The starting design was a 65-residue minibinder set against a putative thioesterase from Gammaproteobacteria. Every structure and outcome described here was a model prediction, not an experimental result.

Target sequence: MHTAYIDSYKEIMRVRFRDTDAQGHMFFANYLVFADEVAGNYMRELGFDWSDTAKLPSYVFTVNASCDYIHECHAGDEVEVEVGYEKLGNTSATLGFSMRRVSDGEALAKGSFIQVFVNRDSRKPMPVPDSVRKILNASADKKT

Starting binder: ERLVLITVRARFEGDDDDEVRIEEYELRVPESEVLDVAEAMADHLGNEGGGLHRIRLTFDFTPVD

Here is the predicted structure of the unmutated complex.
Amino acid sequence: MHTAYIDSYKEIMRVRFRDTDAQGHMFFANYLVFADEVAGNYMRELGFDWSDTAKLPSYVFTVNASCDYIHECHAGDEVEVEVGYEKLGNTSATLGFSMRRVSDGEALAKGSFIQVFVNRDSRKPMPVPDSVRKILNASADKKT
Amino acid sequence: ERLVLITVRARFEGDDDDEVRIEEYELRVPESEVLDVAEAMADHLGNEGGGLHRIRLTFDFTPVD
Repeated sequence: MHTAYIDSYKEIMRVRFRDTDAQGHMFFANYLVFADEVAGNYMRELGFDWSDTAKLPSYVFTVNASCDYIHECHAGDEVEVEVGYEKLGNTSATLGFSMRRVSDGEALAKGSFIQVFVNRDSRKPMPVPDSVRKILNASADKKT
Repeated sequence: ERLVLITVRARFEGDDDDEVRIEEYELRVPESEVLDVAEAMADHLGNEGGGLHRIRLTFDFTPVD
């Protein structure tokens, strides 16, 4: 198993005509946009209320984004976007994503974001917040 | 405004002979423009490799102090 998430989160997003070129193929940029949107929603569940910056556990800076484009998709397709942490380091983490078309299960894209957690006041890297690190406890409980 | 160095690496595969092509780009952009520029680069490079190649795009974002 090459993409093992510690914890994961899924959303279904519909490809709209505005997300596509004139032939109805989803713009390549929008694969990352979909991934980023679902990642943000997952992180909201982990304590990152983006609308209230005073309560954020940290700032989060993406220092790397990688995406394998496997198969095209079209306006009207429903895309299941799964995100999950693959690795938690001291001040950094790898948040993986994968996308498949709901109708036929076709793999569309996969990749990752490498994040650095940054103290809001000092603007220096800080340890991964406890609100994120808690996913390790949930994973361990499942195995026990 | 703080600048961010964007390094983009595009890896194209898919020819019958297993040929691999790598293209690399470096851009310095204001922090507020990073996402828009990365999206424009993804579209540009994705269209270059369209239906003929498997494509991997890798972006590195480095604040410039």

The binder's third strand ran along a target strand, its Ile55, Leu57, Phe59 and Phe61 making backbone hydrogen bonds with target Tyr69, Cys67, Ala65 and Val63, respectively. Alongside, the binder's helix rested on target Phe27, Ala29 and Val33. Each variant was made from the best design so far, called the parent.

## Variant 1: F61Y

Binder Phe61 lay against target Thr62, Val63 and Asn64. Our model suggested that F61Y hindered recognition of the target. The variant could not be placed reliably; perhaps the site accommodated the added hydroxyl poorly.

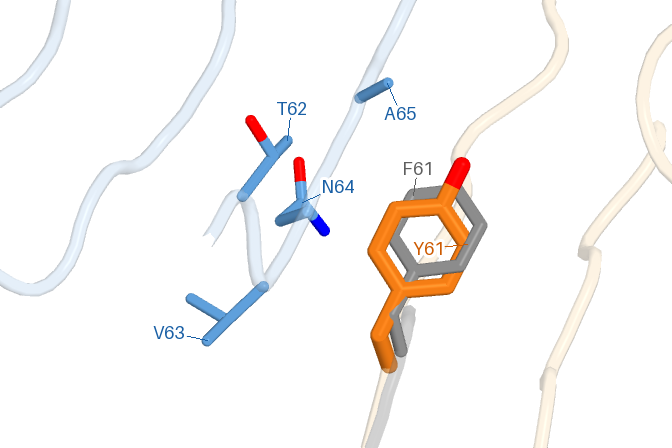
F61Y overlaid on the parent's pose near target Thr62 to Ala65, with the old side chain gray, the new one orange and target residues blue. These views use one predicted model apiece and draw its polar contacts as dashes; the description keeps to bonds found in a majority of the models.

## Variant 2: G46F

Gly46, in the binder's helix, grazed target Phe28. When G46F was introduced, predicted binding weakened. No dependable pose emerged, and a ring may have been too bulky here.

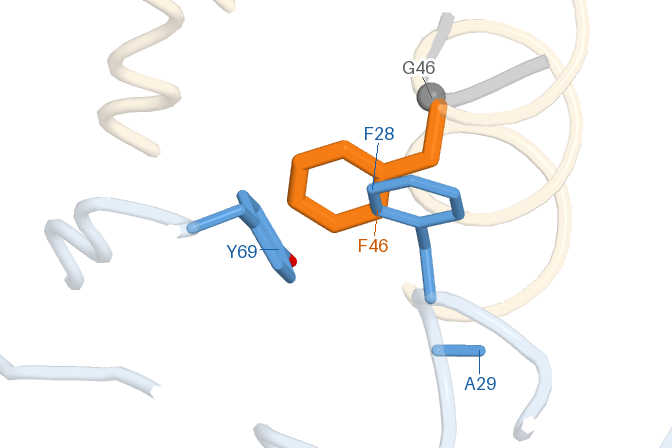
G46F on the parent's pose, near target Phe28, Ala29 and Tyr69.

## Variant 3: F61D

F61D put a carboxylate in place of the binder ring covering target Thr62 to Asn64. The prediction: a worse binder. Its placement was uncertain, plausibly because a short, charged side chain could not replace the ring's packing.

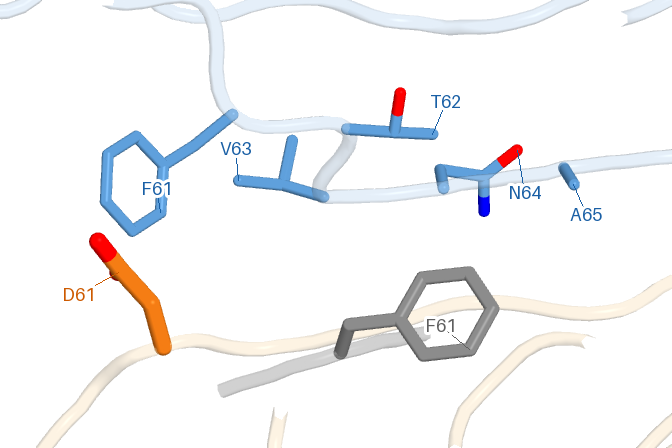
F61D on the parent's pose, beside target Phe61 to Ala65.

## Variant 4: F59Y

Binder Phe59 touched target Leu32 and Ala65. For the F59Y variant, the interface was predicted to bind worse. The model settled on no clear arrangement; burying a hydroxyl among nonpolar residues was probably costly.

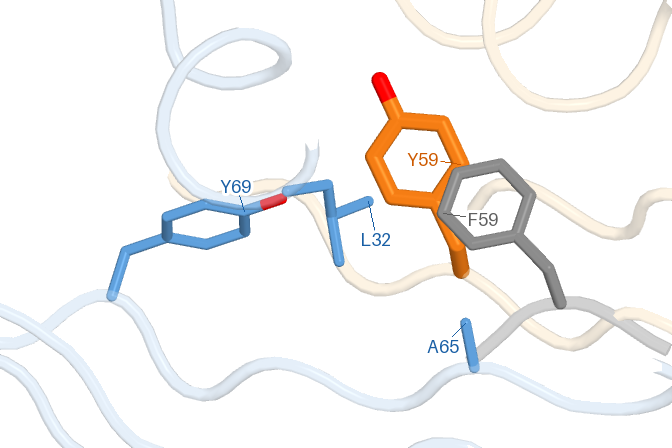
F59Y with target Leu32, Ala65 and Tyr69.

## Variant 5: E39L

Glu39, in the binder's helix, rested on target Ala29 and Val33. In silico, the E39L variant's affinity improved greatly over the parent. Leucine kept both contacts and added target Leu32, although binder Ile55 stopped packing against target Tyr69. This greasy patch likely suited a hydrocarbon better than a charge. The variant became the parent.

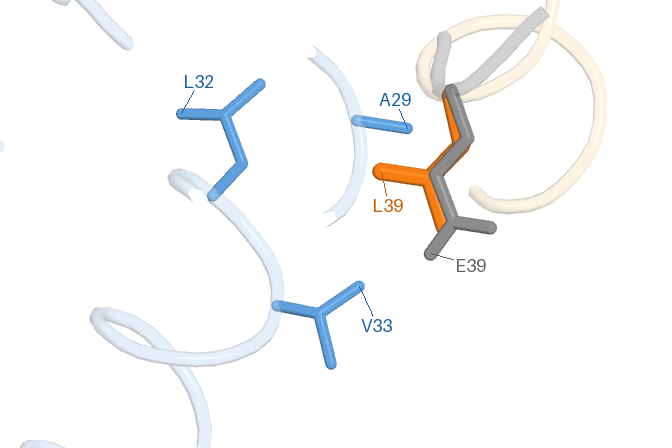
E39L with target Ala29, Leu32 and Val33.

## Variant 6: D60I

Asp60, on the binder's pairing strand, hydrogen-bonded to target Asn64. Our model suggested that D60I hindered recognition. Isoleucine only brushed target Val63 and Asn64, and the backbone of binder Phe59 also lost its bond to Asn64. Contacts gained with target Ser66 and Tyr69 apparently did not compensate.

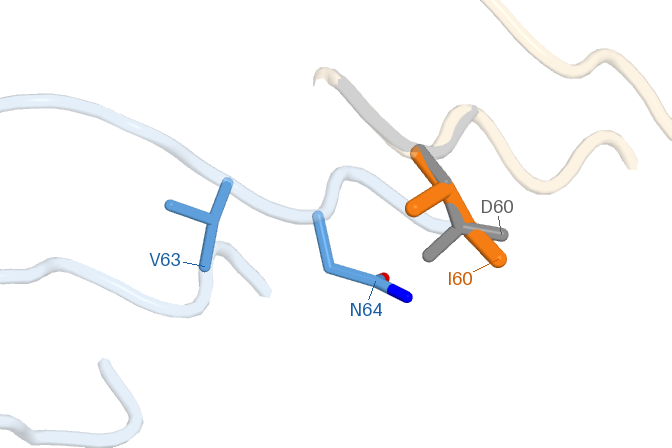
D60I with target Val63 and Asn64.

## Variant 7: L35W+D43N

In the binder's helix, Leu35 had no steady target contact, while Asp43 touched target Phe27 and Ala29 and hydrogen-bonded to the backbone of Phe28 and Ala29. When L35W+D43N was introduced, predicted binding improved. Trp35 reached target Leu32 and Asp36, and Asn43 preserved the aspartate's contacts. The larger ring offered a plausible explanation, but neither replacement was tested alone. Both were carried forward in the new parent.

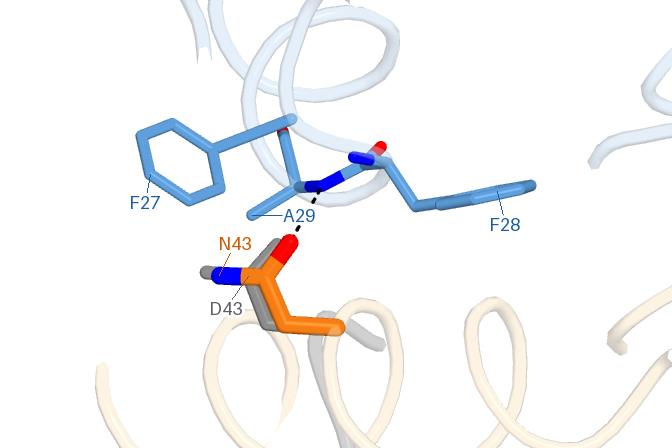
D43N with target Phe27, Phe28 and Ala29.

## Variant 8: R56Y

Arg56, on the binder's strand, lay against target Asp68, its salt-bridge partner in the starting design. The prediction for R56Y: a far worse binder. Tyrosine still touched Asp68, but binder Asn43 lost its bonds to the target backbone, and binder Phe59 its packing against target Ala65. Removing a favorable charge pairing may have loosened the wider interface.

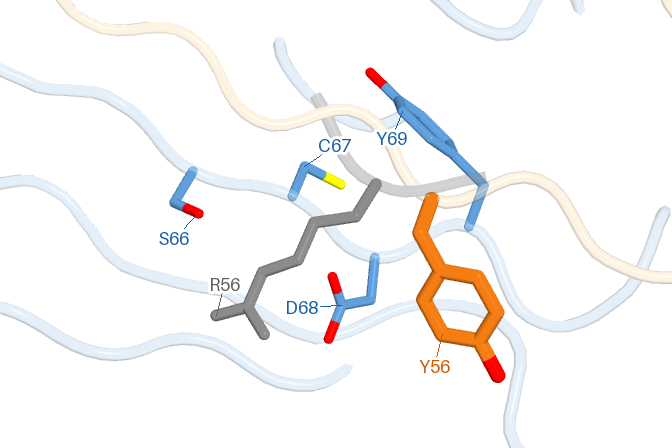
R56Y beside target Ser66 to Tyr69.

## Variant 9: G46K+D60V

Binder Gly46 skimmed target Phe28, and binder Asp60 bonded to target Asn64. For the G46K+D60V variant, the modelled interface bound far worse. Lysine packed against Phe28, while valine made only glancing contact with target Val63 and Asn64. The missing hydrogen bond echoed D60I, though crowding at binder position 46 may also have contributed.

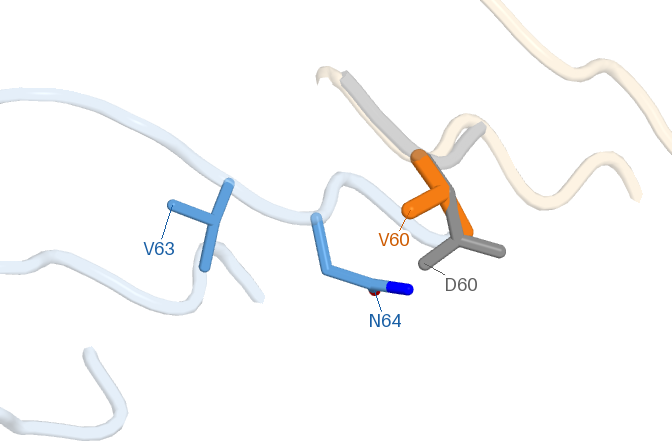
D60V with target Val63 and Asn64.

## Variant 10: T58L+F59T

Binder Thr58 lightly touched target Asn64 to Ser66, and its neighbor Phe59 rested on target Ala65. In silico, the T58L+F59T variant's affinity declined sharply. No trustworthy pose remained. Losing the aromatic ring was a likely cost, but it could not be separated from the loss of Thr58.

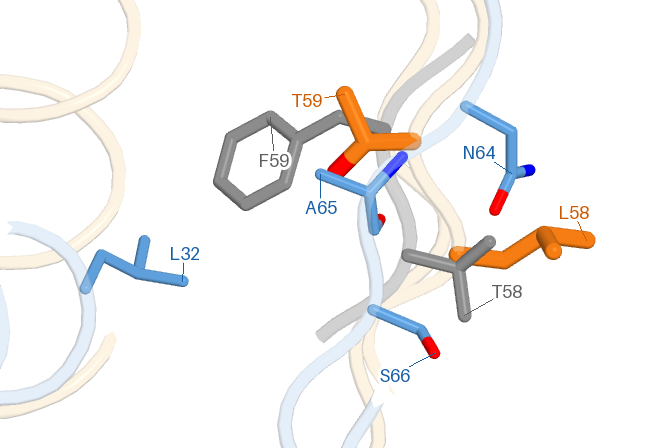
T58L+F59T on the parent's pose, near target Leu32 and Asn64 to Ser66.

## Variant 11: D60T

D60T replaced the binder aspartate bonded to target Asn64. Our model suggested that it had little effect on recognition, and the parent stayed. Threonine kept the hydrogen bond that isoleucine and valine had lost, implying that a polar partner mattered more than a negative charge.

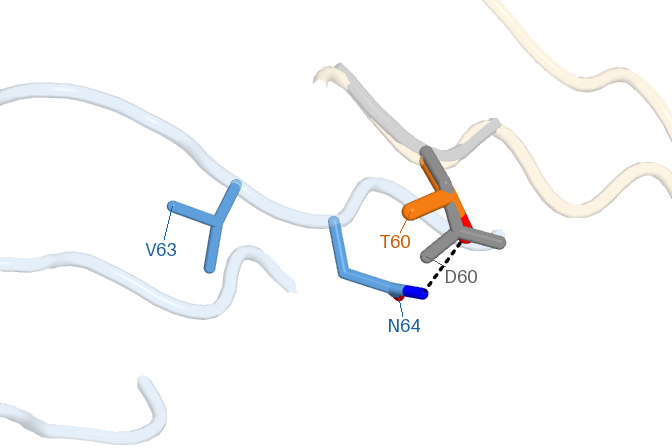
D60T with target Val63 and Asn64.

## Variant 12: E31S+L57F

Glu31, in the binder's helix, grazed the target's Phe61, while binder Leu57 paired with target Cys67 and leaned on Tyr69. When E31S+L57F was introduced, predicted binding weakened. Ser31 made no lasting contact, and Phe57 kept the leucine's partners, so the contacts did not clearly explain the decline.

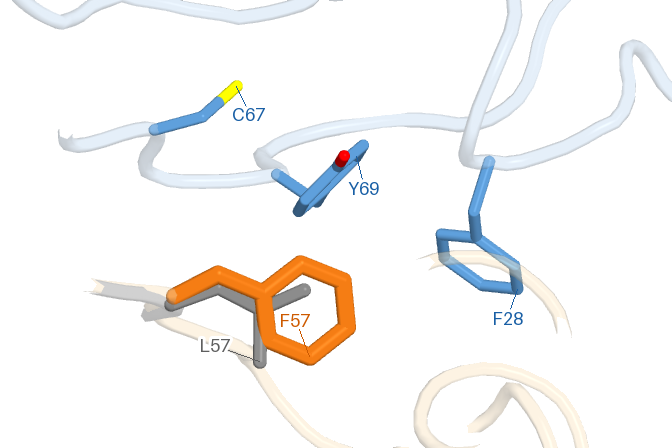
L57F with target Phe28, Cys67 and Tyr69.

## Variant 13: W35P+L39E

Binder Trp35 and Leu39 together covered target Ala29, Leu32, Val33 and Asp36. The prediction for W35P+L39E: a far worse binder. Proline made no steady contact, glutamate kept only Ala29, and the binder's strand lost some packing, despite new contacts elsewhere. Reversing E39L probably hurt, and proline may also have distorted the helix.

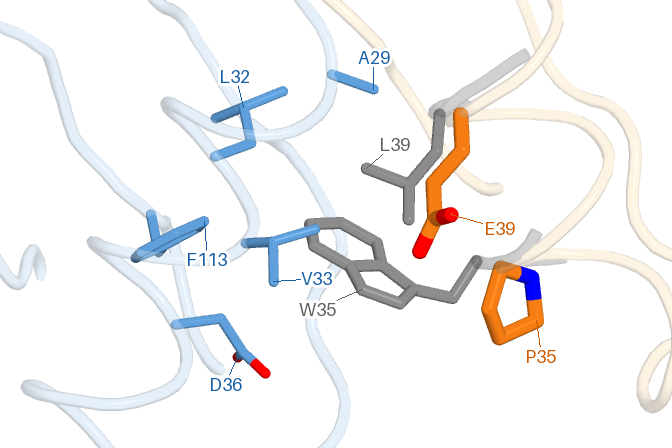
W35P+L39E with target Ala29, Leu32, Val33, Asp36 and Phe113.

## Variant 14: L57E

Binder Leu57 held target Cys67 through its backbone and packed against Tyr69. For the L57E variant, the interface was predicted to bind far worse. The binder shifted, and glutamate lost both partners, merely brushing target Ala65. A charge was probably hard to bury within the strand pairing.

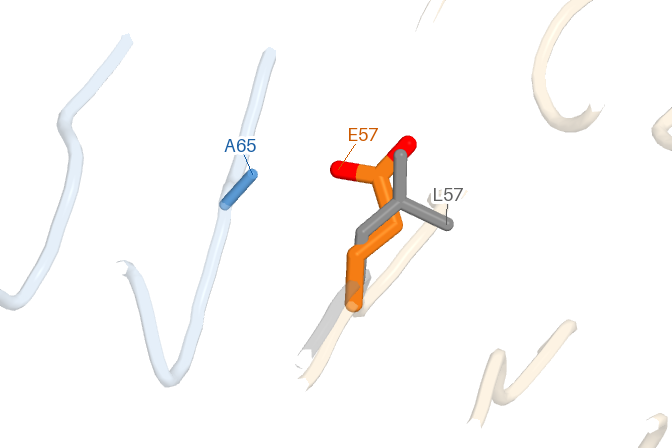
L57E near target Ala65, with the parent laid onto the new pose.

## Variant 15: L39R+R56L

Binder Leu39 sat on target Ala29, Leu32 and Val33, and binder Arg56 on target Asp68. In silico, the L39R+R56L variant's affinity fell far below the parent's. It could not be positioned with confidence. Either mismatch could have been responsible: a charge on a nonpolar patch, or a hydrocarbon beside an acid.

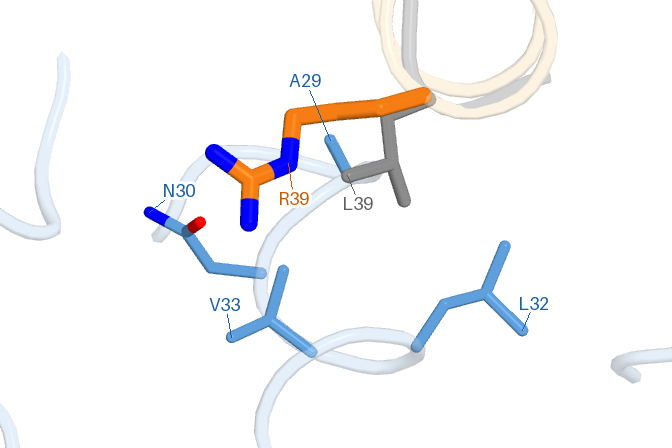
L39R on the parent's pose, near target Ala29, Asn30, Leu32 and Val33.

## Variant 16: L57V

L57V shortened the binder leucine that met target Cys67 and Tyr69. Our model suggested that recognition was essentially unaffected, and the parent was retained. Valine kept both contacts, presumably because it too is aliphatic and is well suited to strands.

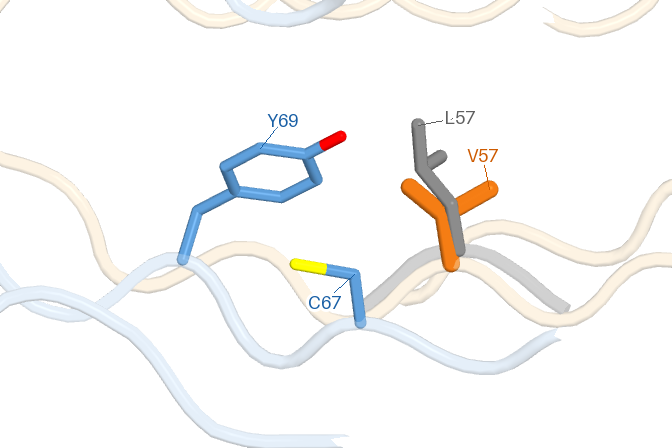
L57V with target Cys67 and Tyr69.

## Variant 17: E31Y+F61A

Binder Glu31 just reached the target's Phe61, while the binder's own Phe61 covered target Thr62 to Asn64. When E31Y+F61A was introduced, predicted binding weakened greatly. Tyr31 packed against target Phe61, and binder Phe59 gained target Leu32, but Ala61 kept only its backbone bond to target Val63. The lost ring likely outweighed those gains, consistent with the earlier single replacements there.

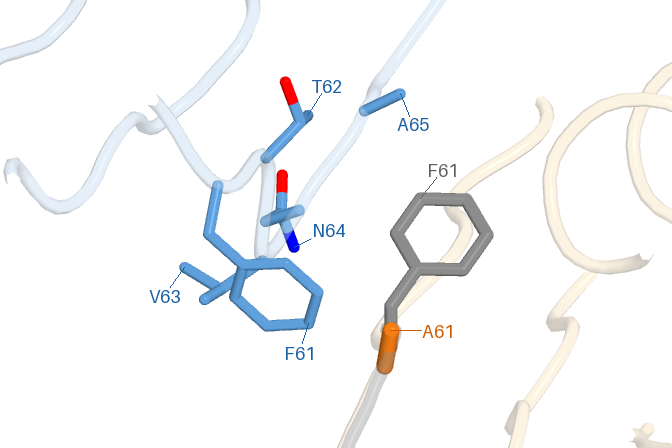
F61A beside target Phe61 to Ala65.

## Variant 18: A42P

Binder Ala42 made light contact with target Phe28, Ala29, Leu32 and Tyr69. The prediction for A42P: a much worse binder. No reliable placement was found. Proline lacks the amide hydrogen needed for helical hydrogen bonding and probably disrupted the binder's helix.

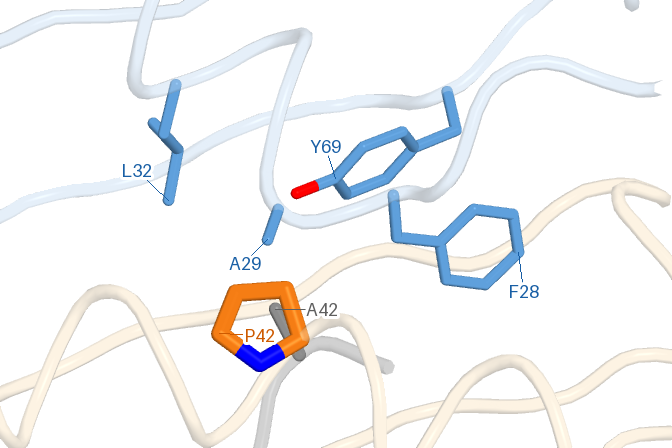
A42P with target Phe28, Ala29, Leu32 and Tyr69.

## Variant 19: N43Y

Binder Asn43 touched target Phe27 and Ala29 and bonded to the backbone of Phe28 and Ala29. For the N43Y variant, the modelled interface bound worse. Tyrosine kept only Phe27, and target Ala29 traded contact with binder Leu39 for binder Ala42. The ring apparently could not replace the hydrogen bonds that aspartate and asparagine had made at the start of the target helix.

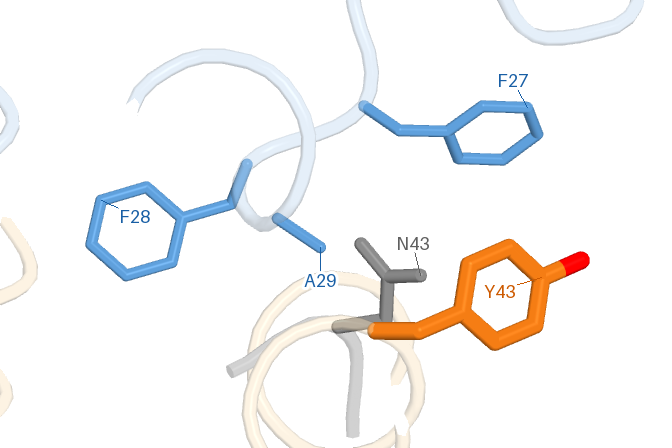
N43Y with target Phe27, Phe28 and Ala29.

## The final design and its lessons

The best design was variant 7, carrying L35W+E39L+D43N. It was predicted to bind far better than the starting design, and its interface was modelled with confidence.

Final binder: ERLVLITVRARFEGDDDDEVRIEEYELRVPESEVWDVALAMANHLGNEGGGLHRIRLTFDFTPVD

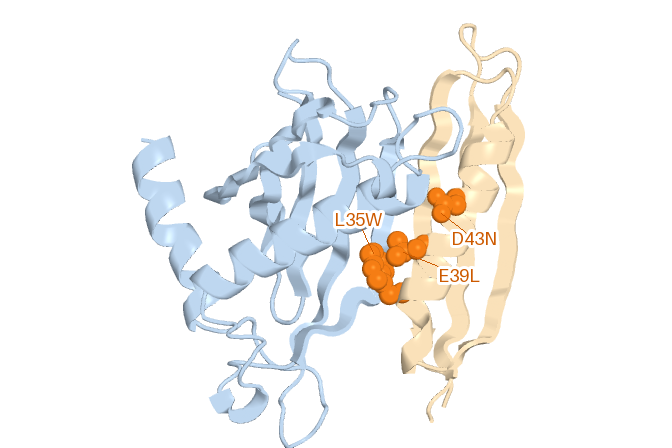
The final complex, with the target pale blue, the binder pale orange and side chains that differ from the start as orange spheres.

The predictions favored a binder that paired one strand with target Val63 to Tyr69 and covered the neighboring target helix. On the binder's strand, they favored phenylalanine at 59 and 61, leucine or valine at 57, arginine at 56 beside target Asp68, and a small hydrogen-bonding residue, aspartate or threonine, at 60 for target Asn64.

On the binder's helix, the clearest preference was for leucine at 39, against target Ala29, Leu32 and Val33. Tryptophan at 35 and asparagine at 43 were favored as a pair, the first adding packing and the second keeping hydrogen bonds to the target backbone. The predictions argued against charge at binder positions 39, 57 and 61, tyrosine at 43, 56, 59 and 61, nonpolar side chains at 60, bulk at 46, and proline in the helix.